# Fitting a minibinder to a dinoflagellate serine hydrolase domain

A protein surface that mixes greasy side chains, backbone groups and polar pockets poses an awkward problem: a binder has to cover the hydrophobic parts while repaying the polar ones for the water they lose. Here the surface belongs to a serine hydrolase domain-containing protein from Dinophyceae, and the binder is 70 residues long. All structures and binding effects below come from modeling and have not been tested experimentally.

Target: MLTSQTCDTLCQDRPILEKQFDPTVDVESVEIPEKVALLRKRLEEEGPFDVLLGFSQGCIMIHYLVGHLRREGLPVPCNLLVFFEGMHIRDQRFVELFETPVKHPSIHIFGETSPYYAYAREGRCTTKRVEEYYENPLVLTHAEGHNFPAQPPRSTEIYTIVKEQILQLRADGATPPA

Starting binder: PGPVLSLLSPGGVAMKVDLDDDELTEQDAEEAPLDGEEIDEEDDSPEAIQRVLRRGRRITRRYLNPNRPQ

A model of the two together, with the target as the first chain:
Amino acid sequence: MLTSQTCDTLCQDRPILEKQFDPTVDVESVEIPEKVALLRKRLEEEGPFDVLLGFSQGCIMIHYLVGHLRREGLPVPCNLLVFFEGMHIRDQRFVELFETPVKHPSIHIFGETSPYYAYAREGRCTTKRVEEYYENPLVLTHAEGHNFPAQPPRSTEIYTIVKEQILQLRADGATPPA
Amino acid sequence: PGPVLSLLSPGGVAMKVDLDDDELTEQDAEEAPLDGEEIDEEDDSPEAIQRVLRRGRRITRRYLNPNRPQ
Repeated sequence: MLTSQTCDTLCQDRPILEKQFDPTVDVESVEIPEKVALLRKRLEEEGPFDVLLGFSQGCIMIHYLVGHLRREGLPVPCNLLVFFEGMHIRDQRFVELFETPVKHPSIHIFGETSPYYAYAREGRCTTKRVEEYYENPLVLTHAEGHNFPAQPPRSTEIYTIVKEQILQLRADGATPPA
Repeated sequence: PGPVLSLLSPGGVAMKVDLDDDELTEQDAEEAPLDGEEIDEEDDSPEAIQRVLRRGRRITRRYLNPNRPQ
């Protein structure tokens, strides 16, 4: 949902938003740099964090944040990125931000029956899967659709894996990587 | 240990979910089982938005919070 009046959103781009989920359509949004700057300020004021977590289009905002930080030579302000139902960036001005995968731990969780699964993970209009924006991604799938997984036992397995990674990376923060 | 910051976006909305362990209540612990209904990215009603935010907040606080046991 993108309205200009009632949401903390990208709402001024409604015609562009309606095509945002079609990977064959180029999209340009005038608000991306401003929203990235706002998010960076919030992270600086409220951090540090173990995790940045996104769902669907929220994942796209995290991609923009991470891409802009790397372009500026700045670190990502968390230990782990977690993406539920992640999607490709659509703004052609920024697609090249990920020509080289970002070296940062990430977990990517997908519902196999989601109507957006093919756009994210098949090379229909891109040469890569969205998790390939990141180096050494951990990919987890479940048999549900476009949602946070809710049906045990697979939902429990996924959340256990994610939490174990959060704890492991917190512990590794005291020990340099090999 | 640090908090988890969640950014949840139903239908293109980038929203934050604060994890503040001092703010957790027994009411949060008694929330209903996880809602398995598929999320419609194009439903921009206030009720649909709140549904996604509630799901993400619960998952983050209850299942992913490093300061809480499973």

Mutations always refer to the binder, and each variant is built on the current lead, initially the starting design.

## The first strand and the long loop

With Ser6Leu/Glu42Asn/Arg55Gln, the binder is predicted to bind more strongly. Ser6 only grazed the target, but Leu6 rests against target Phe49 and Leu52 and pairs its backbone with Val51 and Leu53. That was binder Leu5's job, so the strand appears to have slipped by one residue. Asn42 makes little contact, and Gln55 gives up a hydrogen bond to target Asn147. No mutation can be credited alone, and all three enter the current lead.

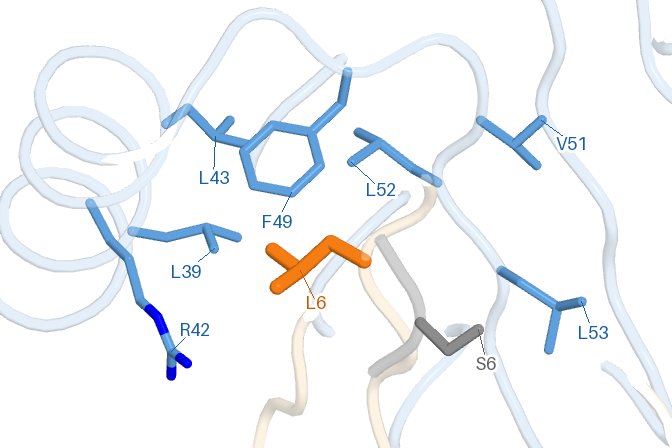
Ser6Leu near target Phe49, Leu52 and Leu53, with the old side chain gray, the new one orange and target residues blue. Here and below, any dashes link polar atoms that lie close in one sampled model; only those that persist from model to model count as bonds in the text.

The variant bearing Gly2Gln/Val13Leu/Glu41Tyr is expected to hold the target less well. Glu41 hydrogen-bonded to target Ser56, Gln57 and His146; tyrosine keeps contact with Met87 and Tyr116 but hydrogen-bonds only through its backbone. The ring may suit this pocket poorly, though the other mutations could contribute.

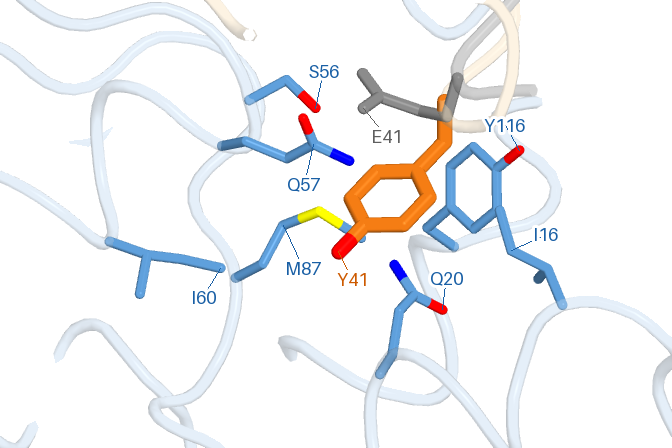
Glu41Tyr among target Ser56, Gln57, Met87 and Tyr116.

Glu37Lys/Asn42Glu roughly matches the current lead in the prediction and is set aside. Both loop positions merely brush the target before and after, which may be why their charges matter so little.

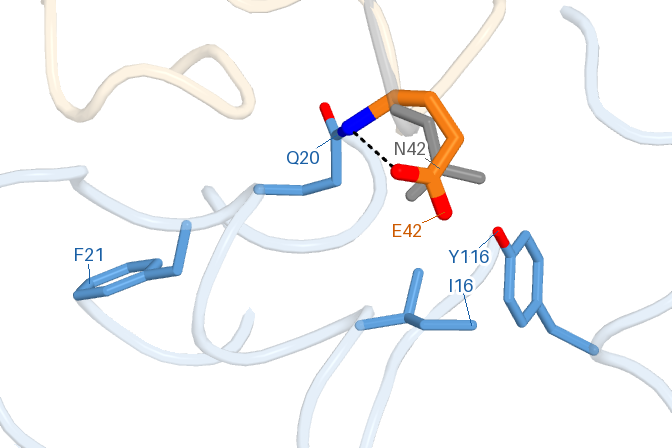
Asn42Glu near target Ile16 and Gln20.

Next comes Glu38Gln, with no real change in computed binding. The amide stays against target Gly145 and adds hydrogen bonds to Asn147 and the His146 backbone. These may only replace bonds to water, and the lead keeps Glu38.

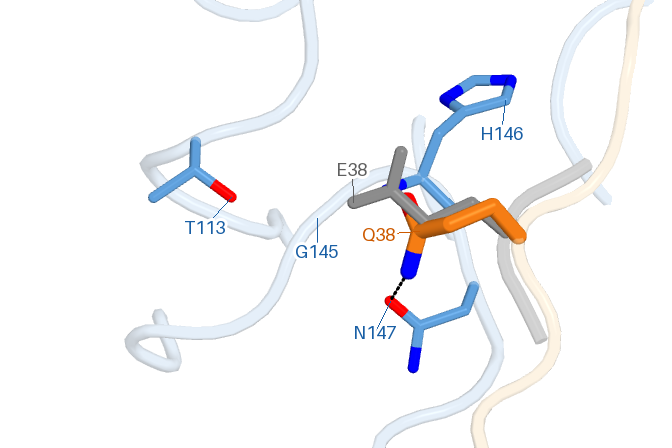
Glu38Gln beside target Gly145, His146 and Asn147.

For Glu37Asn/Ile39Gln/Asn42Val, modeled complex formation is about the same, and the lead stands. Gln39 loses isoleucine's contact with target Phe55 and its backbone pairing with His146, while Val42 reaches Phe21. Binder Glu41 also loses hydrogen bonds, so the contacts do not readily explain the tie.

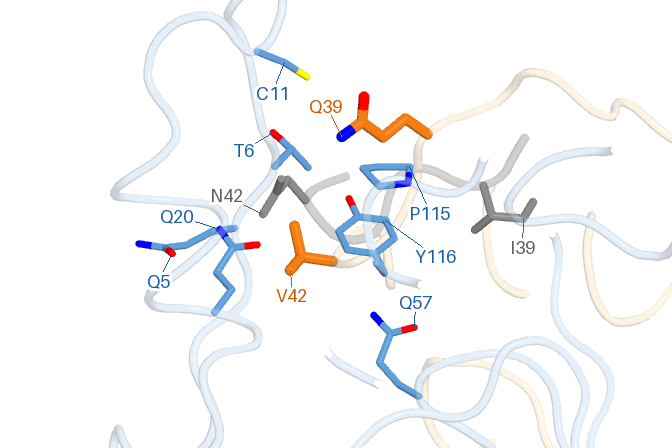
Asn42Val and Ile39Gln, with target Gln20, Gln57 and Tyr116.

## The helices and the strand pair

If the lead takes Glu30Ala/Ile59Leu, predicted binding strengthens. Position 30 has no lasting target contact either way. In the second helix, Leu59 stays on target Phe148 but trades Tyr159 for Ala150, and binder Gln55 gains a hydrogen bond to the Phe148 backbone. Leucine's shape may seat the helix better, although alanine could also stabilize the first helix. Both mutations are carried forward.

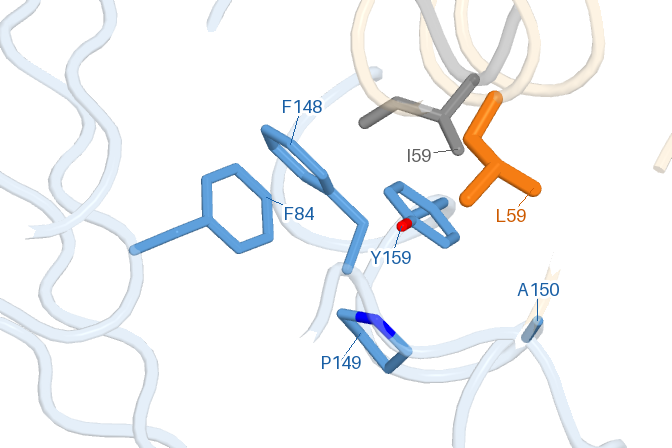
Ile59Leu beside target Phe148, Ala150 and Tyr159.

The binder carrying Gly2Glu/Leu5Glu/Gly12Val is modeled to stick far worse than the current lead. It adopts a different pose, with positions 2 and 5 disengaged and the previously free position 12 against target Gly58, Met61 and Ile62. A carboxylate is probably a poor substitute for leucine over target Val51 and Leu53, but the mutations' effects cannot be separated.

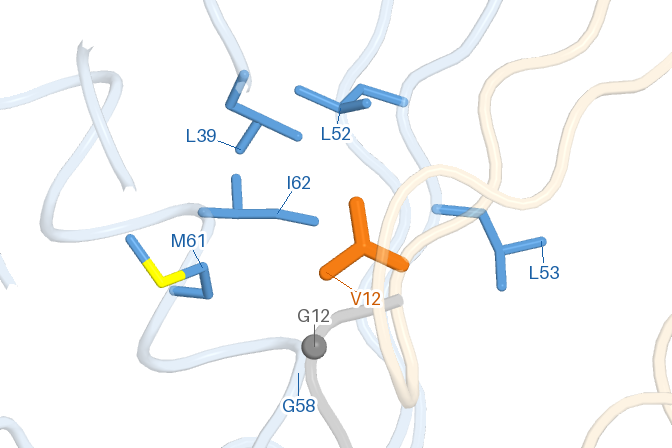
Gly12Val near target Gly58, Met61 and Ile62, with the old binder laid onto the new pose.

Gly12Ile alone underperforms the lead in predicted binding. Where glycine had no steady contact, isoleucine nestles against target Leu39, Gly58 and Ile62. The pose shifts, the second strand pairs with target Leu53 and Phe55, and the binder's N-terminus loses contacts. A hydrophobic side chain here seems to draw the binder into a less favorable arrangement.

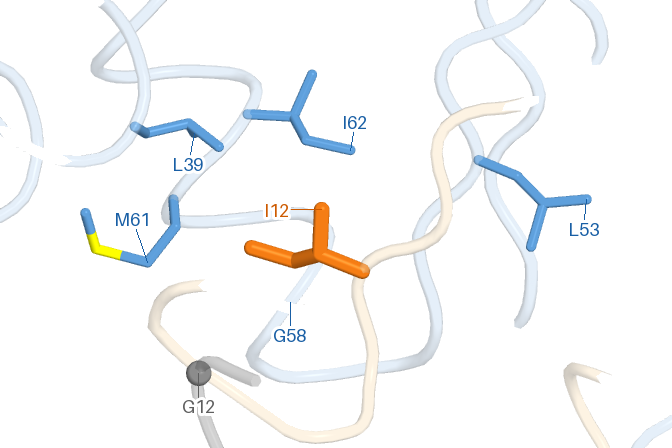
Gly12Ile near target Leu39, Gly58 and Ile62, with the old binder laid onto the new pose.

Another variant introduces Leu5Arg/Leu6Val/Lys16Pro, and computed binding declines sharply. Arg5 leaves target Val51 and Leu53 to Val6 and hydrogen-bonds to the backbone of target Glu46 and Pro48, suggesting another slip of the strand. Pro16 loses lysine's contacts with target Glu46 and Phe49 and meets Arg42 instead. Lacking a backbone NH, proline could also disrupt the second strand.

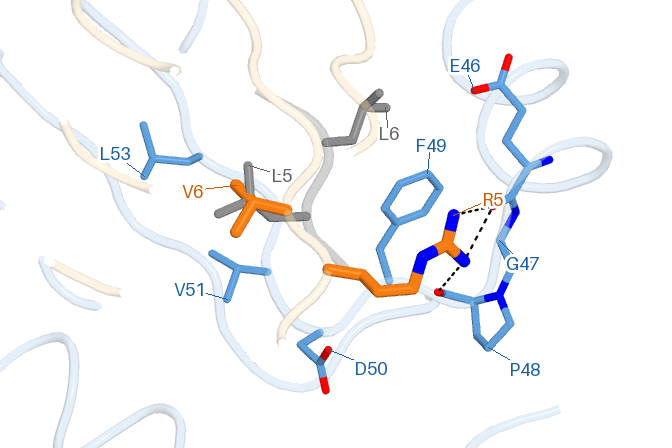
Leu5Arg and Leu6Val along target Phe49, Val51 and Leu53, with the old binder laid onto the new pose.

## The loop pocket and the second helix

The predicted consequence of Asn42Met/Gly56Asp is a loss in binding. Position 42 moves from target Leu17 to Ile16 and Gln20, while position 56 still only skims Phe148. Binder Leu8 loses touch with target Met61. Aspartate may sit badly in a helix near an aromatic ring, but the contacts leave the cause unclear.

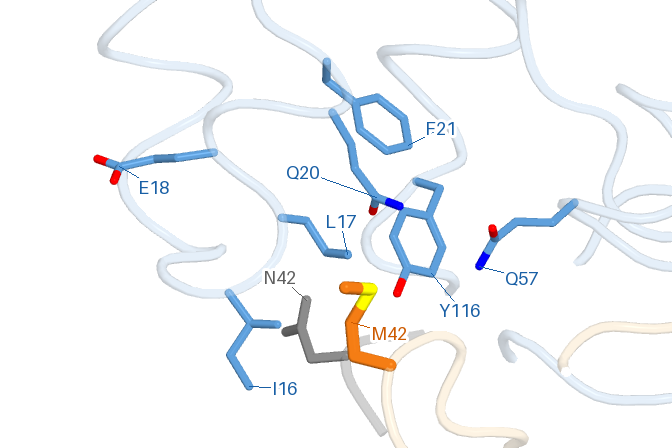
Asn42Met near target Ile16, Leu17 and Gln20.

With Lys16Arg/Asp44Glu/Pro66Arg, the binder should hold on about as strongly, by prediction. Arg16 preserves lysine's hydrogen bond to the target Glu46 backbone and its contact with Phe49, and position 44 stays clear. Arg66 keeps proline's contact with target Leu167 but brings positive charge near Arg170. The lead is unchanged.

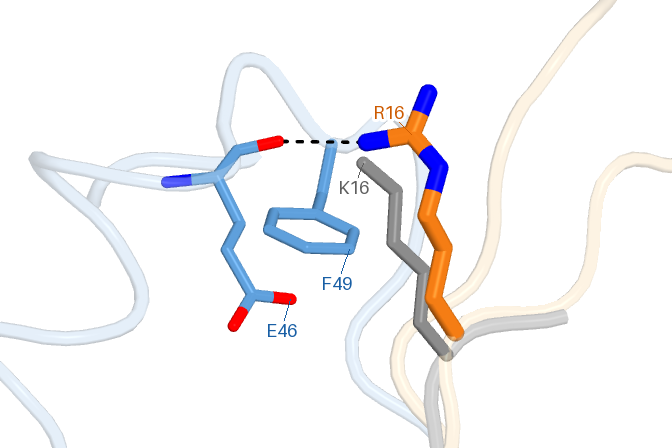
Lys16Arg beside target Glu46 and Phe49.

The variant bearing Glu38Gln/Asp44Ala/Leu64Ile is expected to bind as well as the lead, and is not adopted. Gln38 again hydrogen-bonds to target Asn147, and Ala44 makes no steady contact. Ile64 covers target Tyr159, Val162 and Lys163 just as leucine did, suggesting that either shape serves.

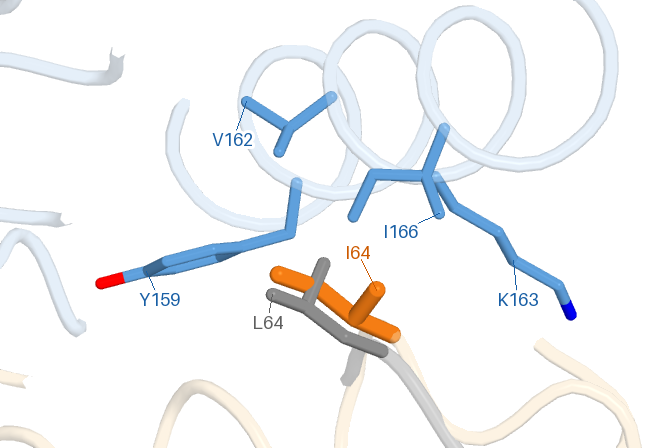
Leu64Ile against target Tyr159, Val162 and Lys163.

Glu41Leu is computed to match the lead, which keeps its glutamate. Leucine gives up the side-chain hydrogen bonds to target Ser56, Gln57 and His146, but stays against Met87, Tyr116 and His146, and its backbone bonds to Gln57 and Tyr116. Perhaps glutamate's bonds only just repay the cost of burying a charge. Their loss alone is thus unlikely to explain the earlier Tyr41 result.

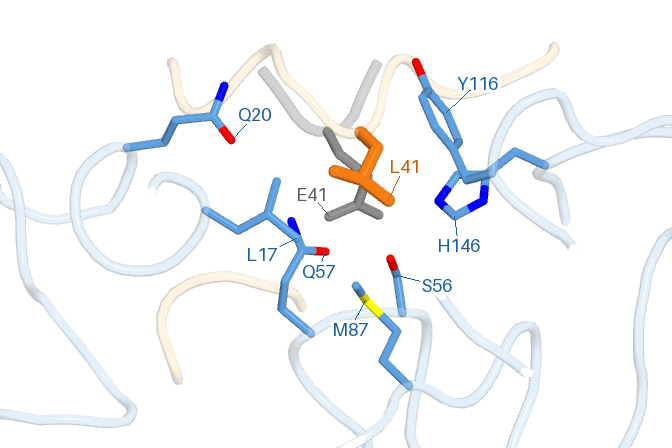
Glu41Leu among target Ser56, Gln57, Met87, Tyr116 and His146.

## Around the target's strand edge

When the mutation is Lys16His, modeled binding declines. Histidine still touches target Phe49 but loses the hydrogen bond to the Glu46 backbone, and some contacts elsewhere rearrange. Since lysine and arginine both make that bond, reach and positive charge probably matter here.

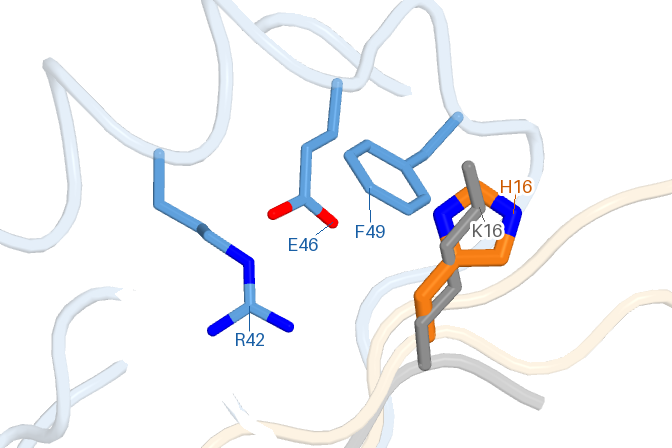
Lys16His near target Glu46 and Phe49.

Leu5Ile makes no appreciable difference to predicted complex formation and is left out. Isoleucine lies on target Val51 and Leu53 as leucine did, so this spot seems to accept either hydrophobic shape.

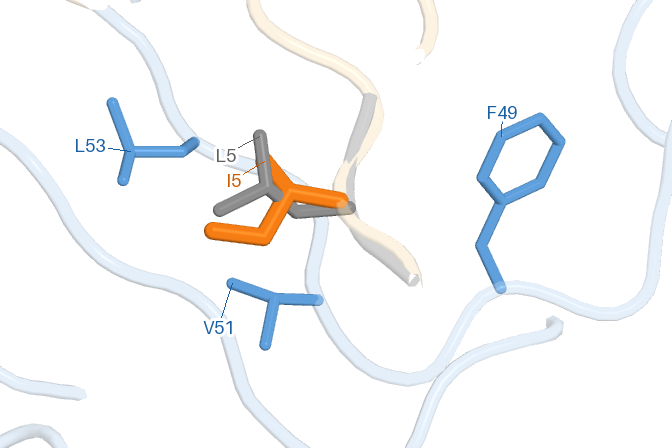
Leu5Ile against target Val51 and Leu53.

If the lead receives Thr60Leu, it is predicted to bind more strongly. Threonine hardly reached target Leu53, whereas the longer leucine settles against it, plausibly closing a hydrophobic gap beside the second helix. Binder Asn42 also gains a hydrogen bond to the target Phe21 backbone. The mutation joins the current lead.

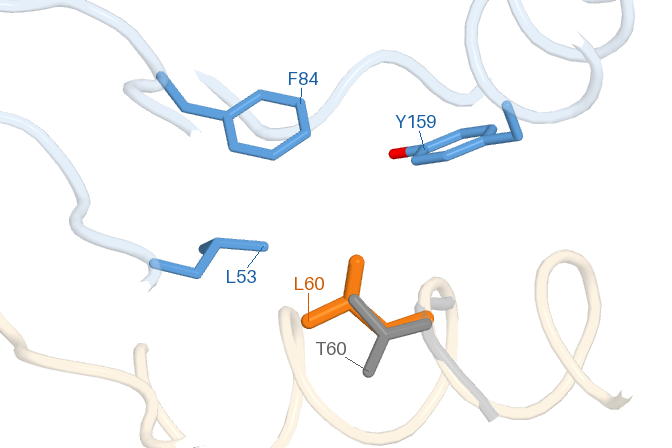
Thr60Leu near target Leu53, Phe84 and Tyr159.

The binder bearing Leu8Tyr/Gly36Ser/Glu37Arg is expected to stick less well. Leu8 nestled among target Leu39, Gly58, Met61 and Ile62 and paired its backbone with Leu53 and Phe55; in the shifted pose, tyrosine only leans on Phe55. Ser36 adds a backbone hydrogen bond to target Asn147, and position 37 remains peripheral. The ring may be too large for the pocket, though it is not tested alone.

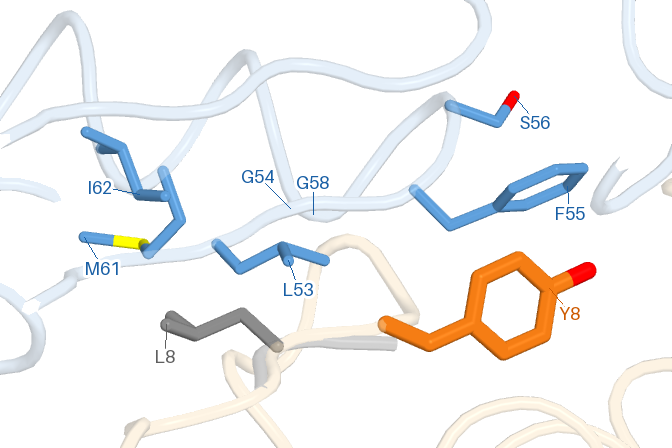
Leu8Tyr near target Phe55, Gly58, Met61 and Ile62.

## What this target wants

The best design combines Ser6Leu/Glu30Ala/Glu42Asn/Arg55Gln/Ile59Leu/Thr60Leu. It is predicted to bind far better than the starting design, with a confidently modeled interface.

Final binder: PGPVLLLLSPGGVAMKVDLDDDELTEQDAAEAPLDGEEIDENDDSPEAIQRVLRQGRRLLRRYLNPNRPQ

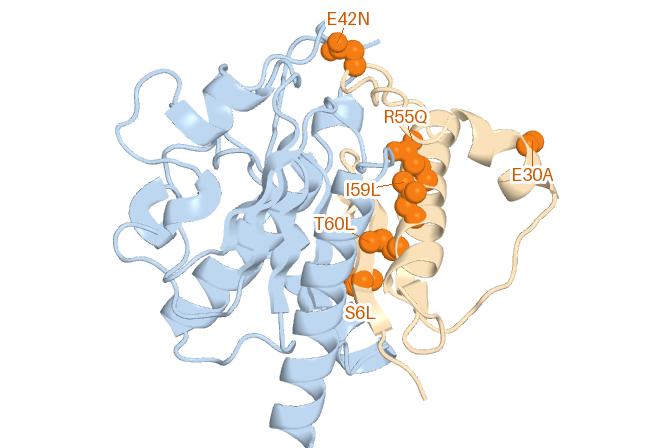
The final complex, with the target pale blue, the binder pale orange and side chains that differ from the start as orange spheres.

The predictions favor a binder strand paired with the target's backbone from Asp50 to Phe55, carrying leucine at positions 6 and 8 and leucine or isoleucine at 5. Binder position 16 prefers lysine or arginine, which reach the target Glu46 backbone.

On the binder's second helix, they favor aliphatic side chains: Leu59 against target Phe148, Leu60 against Leu53, and leucine or isoleucine at 64 against Tyr159 and Val162. The long loop is more forgiving, accepting glutamate or leucine at 41 and glutamate or glutamine at 38, where extra hydrogen bonds bring no predicted gain.

The models argue against isoleucine in place of binder Gly12 and histidine at 16. On the less certain evidence of combined mutations, they also disfavor charge at 5, valine at 12, proline at 16 and tyrosine at 8 or 41.